# Minibinder variants against a CNP1-like protein

The target was a CNP1-like family protein from Pseudacidovorax, possibly a single domain of it.

Target sequence: MPRIPTARHPQVPSARWRSTAAAKFTHLLATATLVAGTAHAQLVDNPDWQESAVPPPPAYDVKRALQIEMPAYMTLKFGIDPKTIVITPDGVVRYVVLGWREGGGTVNAFYEGVRCATAEYKTYARSADGAWRLVDNPDWKRIDERNSIYTYELSRQALCRGRAPRASVTDMVRELKRPEILLN

Starting 67-residue binder: QLARFIEALLAYIKSKYGFEDEQDFFEFMRELENPVGDNPGLSEEEIRRIAEEIARRFFERRRRRRQ

Co-folded model of the target and the binder:
């Protein structure tokens, strides 16, 4: 089961004996707890944020797909239809990605949204014969290789610049066509 | 060669677990290839164990969908 490795060392202070540390000890713990609480609050971007309504999956065309560059060990291929890329007013980038096996007869399609601000993605629907099937109760997942390599690569290469979508769909498409040598 | 090993493993898994739905098999392949990228030091034996664990989950989900 893949997990985000915690770089946290068990630097639990051996504050046992003097531990103790002493008469002011209890006050320090309470203060530390308060500081930790505020640190967590700073990680929340906008707790009132809500995603705009998700329309039905757009039409797509396999012939338009721009291939997403993938690690060499991958046997699966992925591409994005650039005509399906939309930046919504709430900051989500939505698109149709196509996935297939070399030599397979079927092209799979995925209608997804990426939220660069939180580094999360959501799969709205899947298709494997041109017929879309909605995902039941779709939820946001962290963008990383463990969850979806193609979403991670697509976001990193083209959709996001840091915690924001790139300035335009045109810019995103440019990145997909010309991977920058300096970055890689 | 990792790519050839994976191809052979996929054929074995497809036969053993009866993957007839192409989208299910594609999703299985995605779930297998993701951890390979996250853990580049995995041995072929470890990859096989991961593949069978994932395949069992797909088999169980398929059974529940038929209920």
């Amino acid at each position: 089961m893949p997990r985000i490795p915690t770089a946290r060392h068990p630097q639990v202070p051996s504050a046992r004996w003097r531990s103790t540390a002493a008469a002011k000890f209890t006050h320090l713990l309470a203060t530390a707890t308060l500081v930790a609480g505020t640190a967590h609050a700073q990680l929340v971007d906008n707790p009132d944020w809500q995603e705009s309504a998700v329309p039905p999956p757009p039409a797509y065309d396999v012939k338009r797909a721009l291939q997403i560059e993938m690690p060499a060990y991958m046997t699966l291929k992925f591409g994005i239809d650039p005509k399906t890329i939309v930046i919504t007013p709430d900051g989500v980038v939505r698109y149709v990605v196509l996935g297939w096996r070399e030599g397979g007869g079927t092209v799979n399609a995925f209608y997804e949204g990426v939220r660069c601000a939180t580094a999360e993605y959501k799969t709205y629907a899947r298709s494997a014969d041109g017929a879309w099937r909605l995902v039941d109760n779709p939820d946001w997942k962290r963008i990383d290789e463990r969850n979806s390599i193609y979403t991670y690569e697509l976001s990193r290469q083209a959709l996001c610049r840091g915690r924001a979508p790139r300035a335009s769909v045109t810019d995103m498409v440019r990145e997909l066509k010309r991977p920058e040598i300096l970055l890689n | 060669q990792l790519a050839r090993f994976i191809e052979a493993l996929l054929a074995y898994i497809k036969s053993k677990y009866g993957f007839e739905d192409e989208q299910d098999f594609f999703e299985f392949m995605r779930e297998l290839e993701n951890p390979v990228g996250d853990n580049p030091g995995l041995s072929e034996e470890e990859i096989r164990r991961i593949a069978e664990e994932i395949a069992r989950r797909f088999f169980e989900r398929r059974r529940r969908r038929r209920q």

The site comprised target strands carrying L76, F78, R101, F110 and R126, together with the Y73–T75 loop and the E145–Y150 stretch. All structures and outcomes here came from prediction rather than measurement, and real binding may differ. Each variant was built on, and compared with, the best binder so far, called the working design.

## 1. E22→W + D38→E

E22→W + D38→E gave a large predicted loss. In the binder's second helix, E22 had formed a salt bridge with target R101, and D38 with target R146. Tryptophan removed the first pairing's negative charge, a possible cause, but the variant could not be placed reliably enough to check.

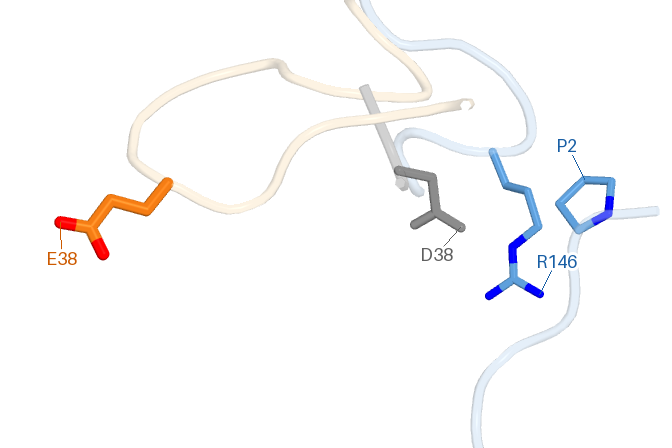
D38→E overlaid on the earlier pose near target P2 and R146, with the old side chain gray, the new one orange and target residues blue. In every panel, a dashed line is a polar contact in that particular model; only those that persist from model to model count as bonds in the text.

## 2. I6→L + F26→T

I6→L + F26→T brought a large predicted loss, with no dependable binding geometry. Binder I6, in the first helix, had only grazed target Y73 and T75. F26, in the second, had nestled against target L76, F78, G99, W100, N108 and F110, a largely hydrophobic patch that small, polar threonine probably could not fill.

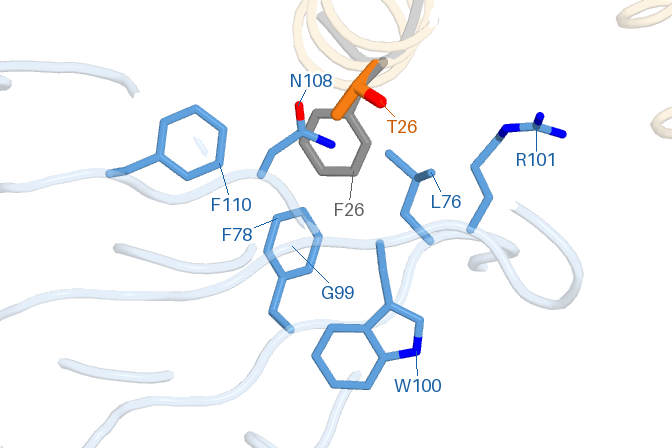
F26→T overlaid on the earlier pose among target L76, F78, W100 and F110.

## 3. Q23→T + V36→M

A large predicted loss followed Q23→T + V36→M. These second-helix residues had rested against target A128 and Y73, respectively. Threonine favors helices less than glutamine, and methionine is longer than valine, but without a trustworthy pose the cause stayed open.

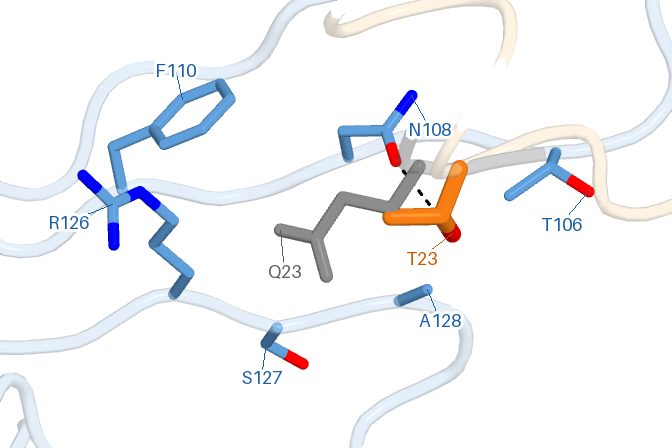
Q23→T near target N108, R126 and A128.

## 4. E7→K + F25→I + D38→R

E7→K + F25→I + D38→R produced a predicted gain and became the working design. Binder K7 reached target T75, where E7 had made no consistent contact, and I25 lay against target R101 as F25 had. R38 still touched target R146, but like charges replaced the salt bridge. Binder M29 also left target R101, and binder R30 left target F78. The contacts did not readily explain the gain.

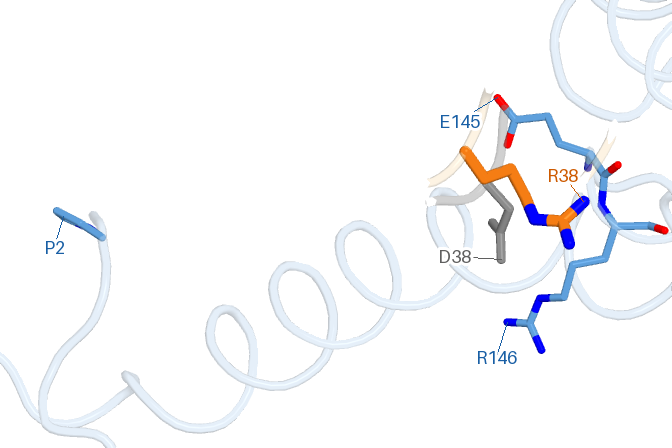
D38→R beside target E145 and R146.

## 5. I6→M + G37→N

I6→M + G37→N led to a predicted loss. Binder M6 only brushed target T75, and binder K7 lost its contact there. G37 had lightly touched target Y73; N37 hydrogen-bonded to it and also met target I149. Despite these additions, a side chain here may have fitted less comfortably than glycine.

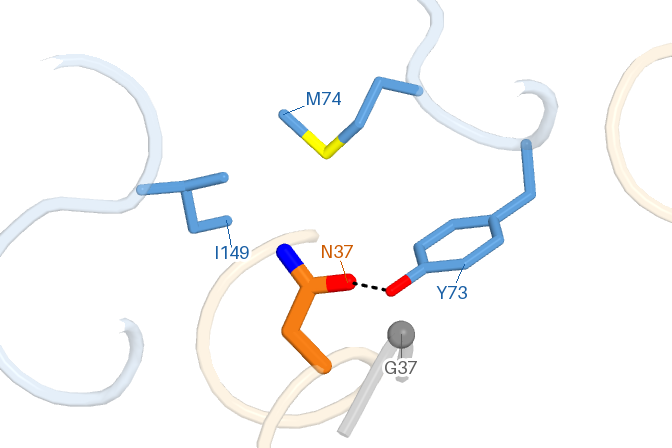
G37→N near target Y73, M74 and I149.

## 6. A3→K + E27→D

A3→K + E27→D yielded a predicted gain, and both were carried forward. Binder K3 kept alanine's contact with target Y73 and added T75, though it approached the like-charged target K77. Binder E27 had skimmed target F110, whereas the shorter D27 formed a salt bridge with target R126. Binder R38 also paired with target E145. Better charge pairing plausibly contributed.

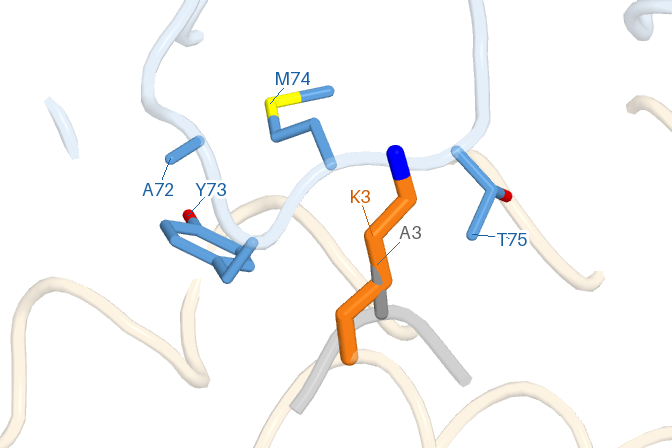
A3→K beside target Y73, M74 and T75.

## 7. I6→H + F26→H

With I6→H + F26→H came a large predicted loss and no reliable placement. Binder I6 had been at the edge of the interface. At position 26, histidine kept a ring but was smaller and more polar, probably a poor match for target L76, F78 and F110.

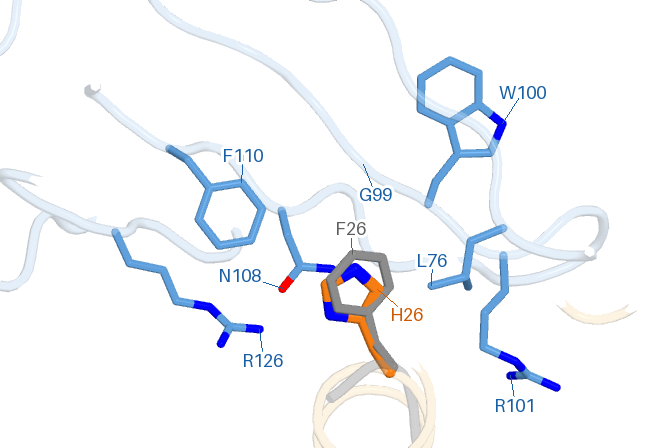
F26→H overlaid on the earlier pose near target L76, W100 and F110.

## 8. E22→Y + F26→W

E22→Y + F26→W resulted in a large predicted loss. Binder Y22 gave up the salt bridge with target R101 and only grazed R101 and T106, while W26 touched the same patch as phenylalanine. Binder K3 gained a bridge to target E102, but binder D27 and R38 lost theirs. The missing charge, the bulkier ring or both could have been responsible.

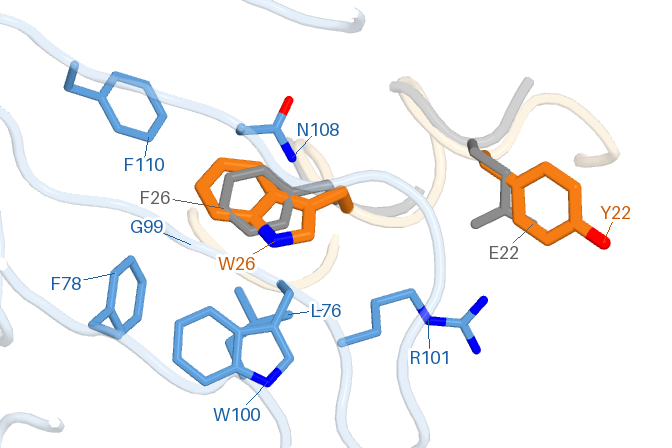
F26→W and E22→Y with target L76, F78, R101 and F110.

## 9. L10→E + S43→T

L10→E + S43→T gave a predicted gain and became the working design. In the binder's first helix, L10 had scarcely reached target R101, whereas E10 formed a salt bridge with it. Loop position 43 made no lasting target contact with either side chain. Binder F26 now touched target R101 and binder K3 paired with target E102, although binder R38 lost its bridge to target E145. The added acid seemed the likelier contributor, but it was not tested alone.

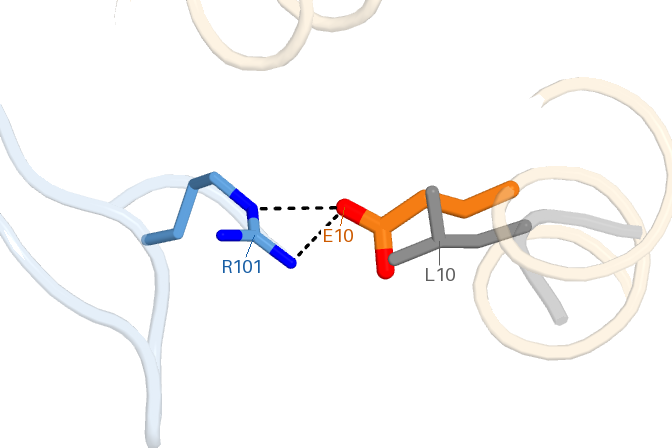
L10→E beside target R101.

## 10. E33→Q + G37→F

The outcome of E33→Q + G37→F was a large predicted loss. Binder Q33 preserved glutamate's hydrogen bonds to target T75 and the L76 backbone. F37 lost glycine's backbone hydrogen bond to target Y73, and binder N34 lost its bonds to the backbone of target N147 and I149. Bulk at 37 may have disturbed this close approach, though removing the charge at 33 could also have mattered.

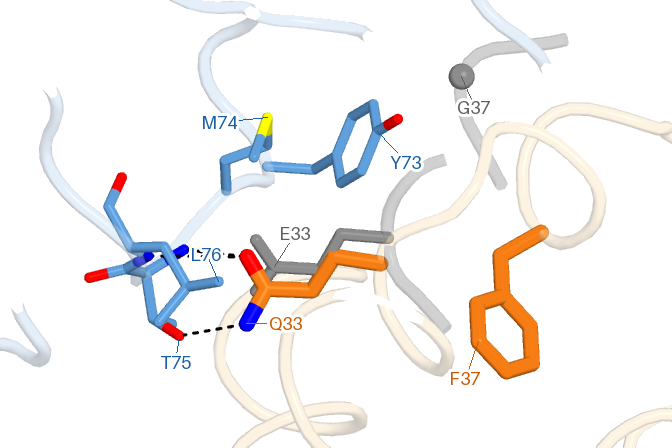
E33→Q and G37→F along target Y73 through L76.

## 11. E22→D + Q23→E

E22→D + Q23→E left predicted binding about the same and was not kept. Binder D22 retained the bridge to target R101 and added hydrogen bonds to target G105 and T106. E23 kept glutamine's contact with target A128 and paired with target R126 and R133. Such polar contacts may only have repaid the cost of displacing water.

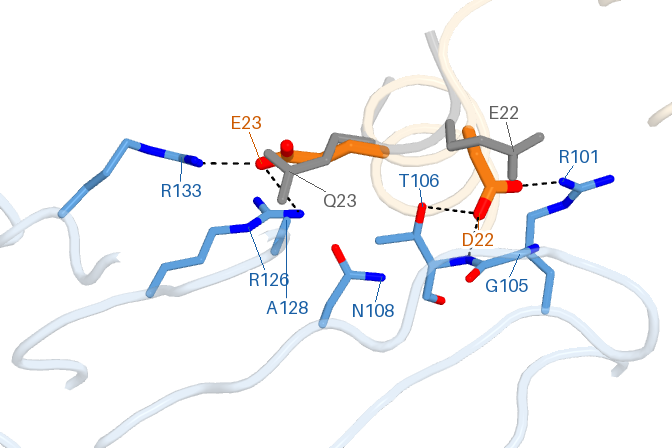
Q23→E and E22→D near target R101, T106, R126 and R133.

## 12. E10→D + F26→M

E10→D + F26→M incurred a large predicted loss. Binder D10 lost the salt bridge with target R101, apparently being too short. M26 still met target L76, G99, W100 and N108 but no longer F78, R101 or F110, suggesting that a flexible chain covered the patch less well than a flat ring.

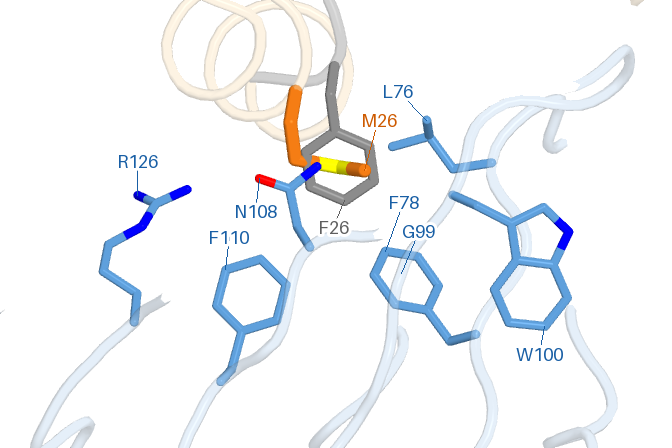
F26→M among target L76, F78, W100 and F110.

## 13. I6→L + Q23→E

I6→L + Q23→E made little predicted difference and was set aside. Binder I6 by now rested against target T75, which L6 only brushed. E23 exchanged the contact with target A128 for bridges to target R126 and R133. Tolerance of leucine here pointed to F26→T as the likelier problem in variant 2.

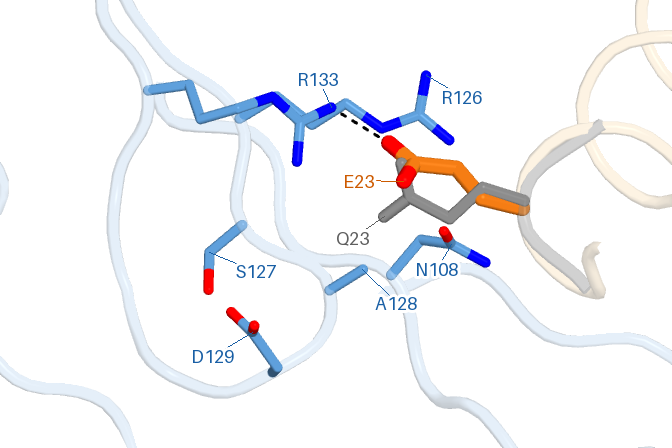
Q23→E near target R126, A128 and R133.

## 14. Q23→V + M29→S

Q23→V + M29→S caused a large predicted loss, and the binder shifted. V23 met target N108, F110 and R126 instead of A128. S29 hydrogen-bonded to target R101, abandoning methionine's contact with target L76. New salt bridges formed elsewhere, but binder L2 and K3 left target Y73. Losing hydrophobic support at 29 may have allowed the movement.

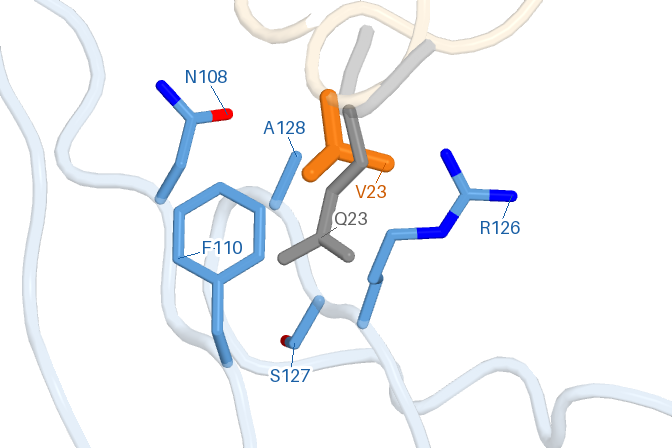
Q23→V near target N108, F110 and R126, with the old binder overlaid on the new pose.

## 15. I6→L + E22→D + Q23→E

Predicted binding was essentially unchanged by I6→L + E22→D + Q23→E, so the working design stayed. Binder D22 and E23 again paired with target arginines, and D22 hydrogen-bonded to target G105 and T106. Binder L6 loosened the contact with target T75, and binder K3 lost its bridge to target E102. Combining tolerated replacements added no evident benefit.

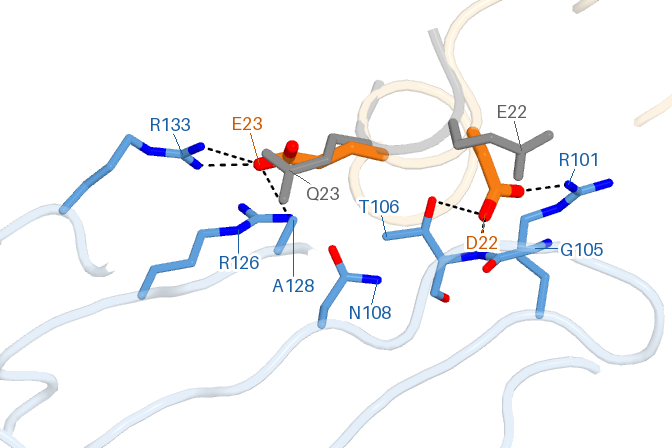
E22→D and Q23→E with target R101, T106, R126 and R133.

## 16. E10→L + Q23→F

E10→L + Q23→F produced a large predicted loss, with no credible pose. Leucine removed the acid facing target R101, and phenylalanine put a large ring where glutamine had met target A128. Earlier working designs had tolerated L10, so F23 probably contributed.

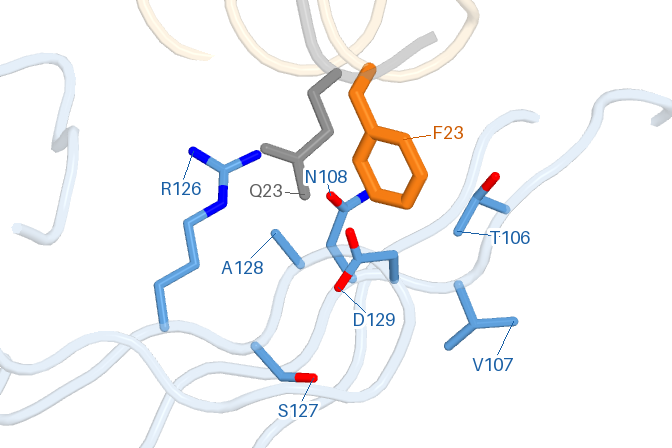
Q23→F overlaid on the earlier pose near target N108, R126 and A128.

## What the predictions favored

Variant 9 was the best overall, with a confidently modelled interface and a large predicted gain over the start. It carried A3→K + E7→K + L10→E + F25→I + E27→D + D38→R + S43→T.

Final sequence: QLKRFIKALEAYIKSKYGFEDEQDIFDFMRELENPVGRNPGLTEEEIRRIAEEIARRFFERRRRRRQ

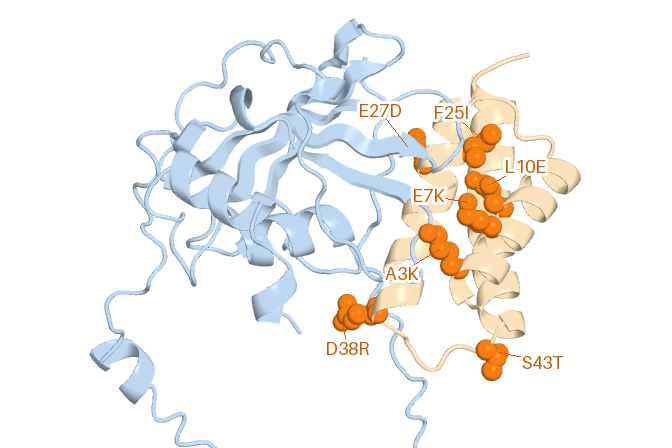
The final complex, with the target pale blue, the binder pale orange and side chains that differ from the start as orange spheres.

Because replacements came in groups, individual preferences remained inferences. The predictions favored phenylalanine at binder position 26 against the target's L76/F78/F110 patch, supported by hydrophobic M29. They favored acids facing target arginines: glutamate at 10 and either acid at 22 for R101, and aspartate at 27 for R126. Binder K3 and K7 lay along target Y73–T75, while binder E33, N34 and G37 supplied hydrogen bonds, largely to the target's backbone.

The predictions argued against replacing F26, adding bulk at 37, shrinking M29, or putting aromatics at 22. Position 23 accepted glutamine or glutamate, whereas variants with threonine, valine or phenylalanine there fared poorly. Extra salt bridges alone did not ensure a predicted gain.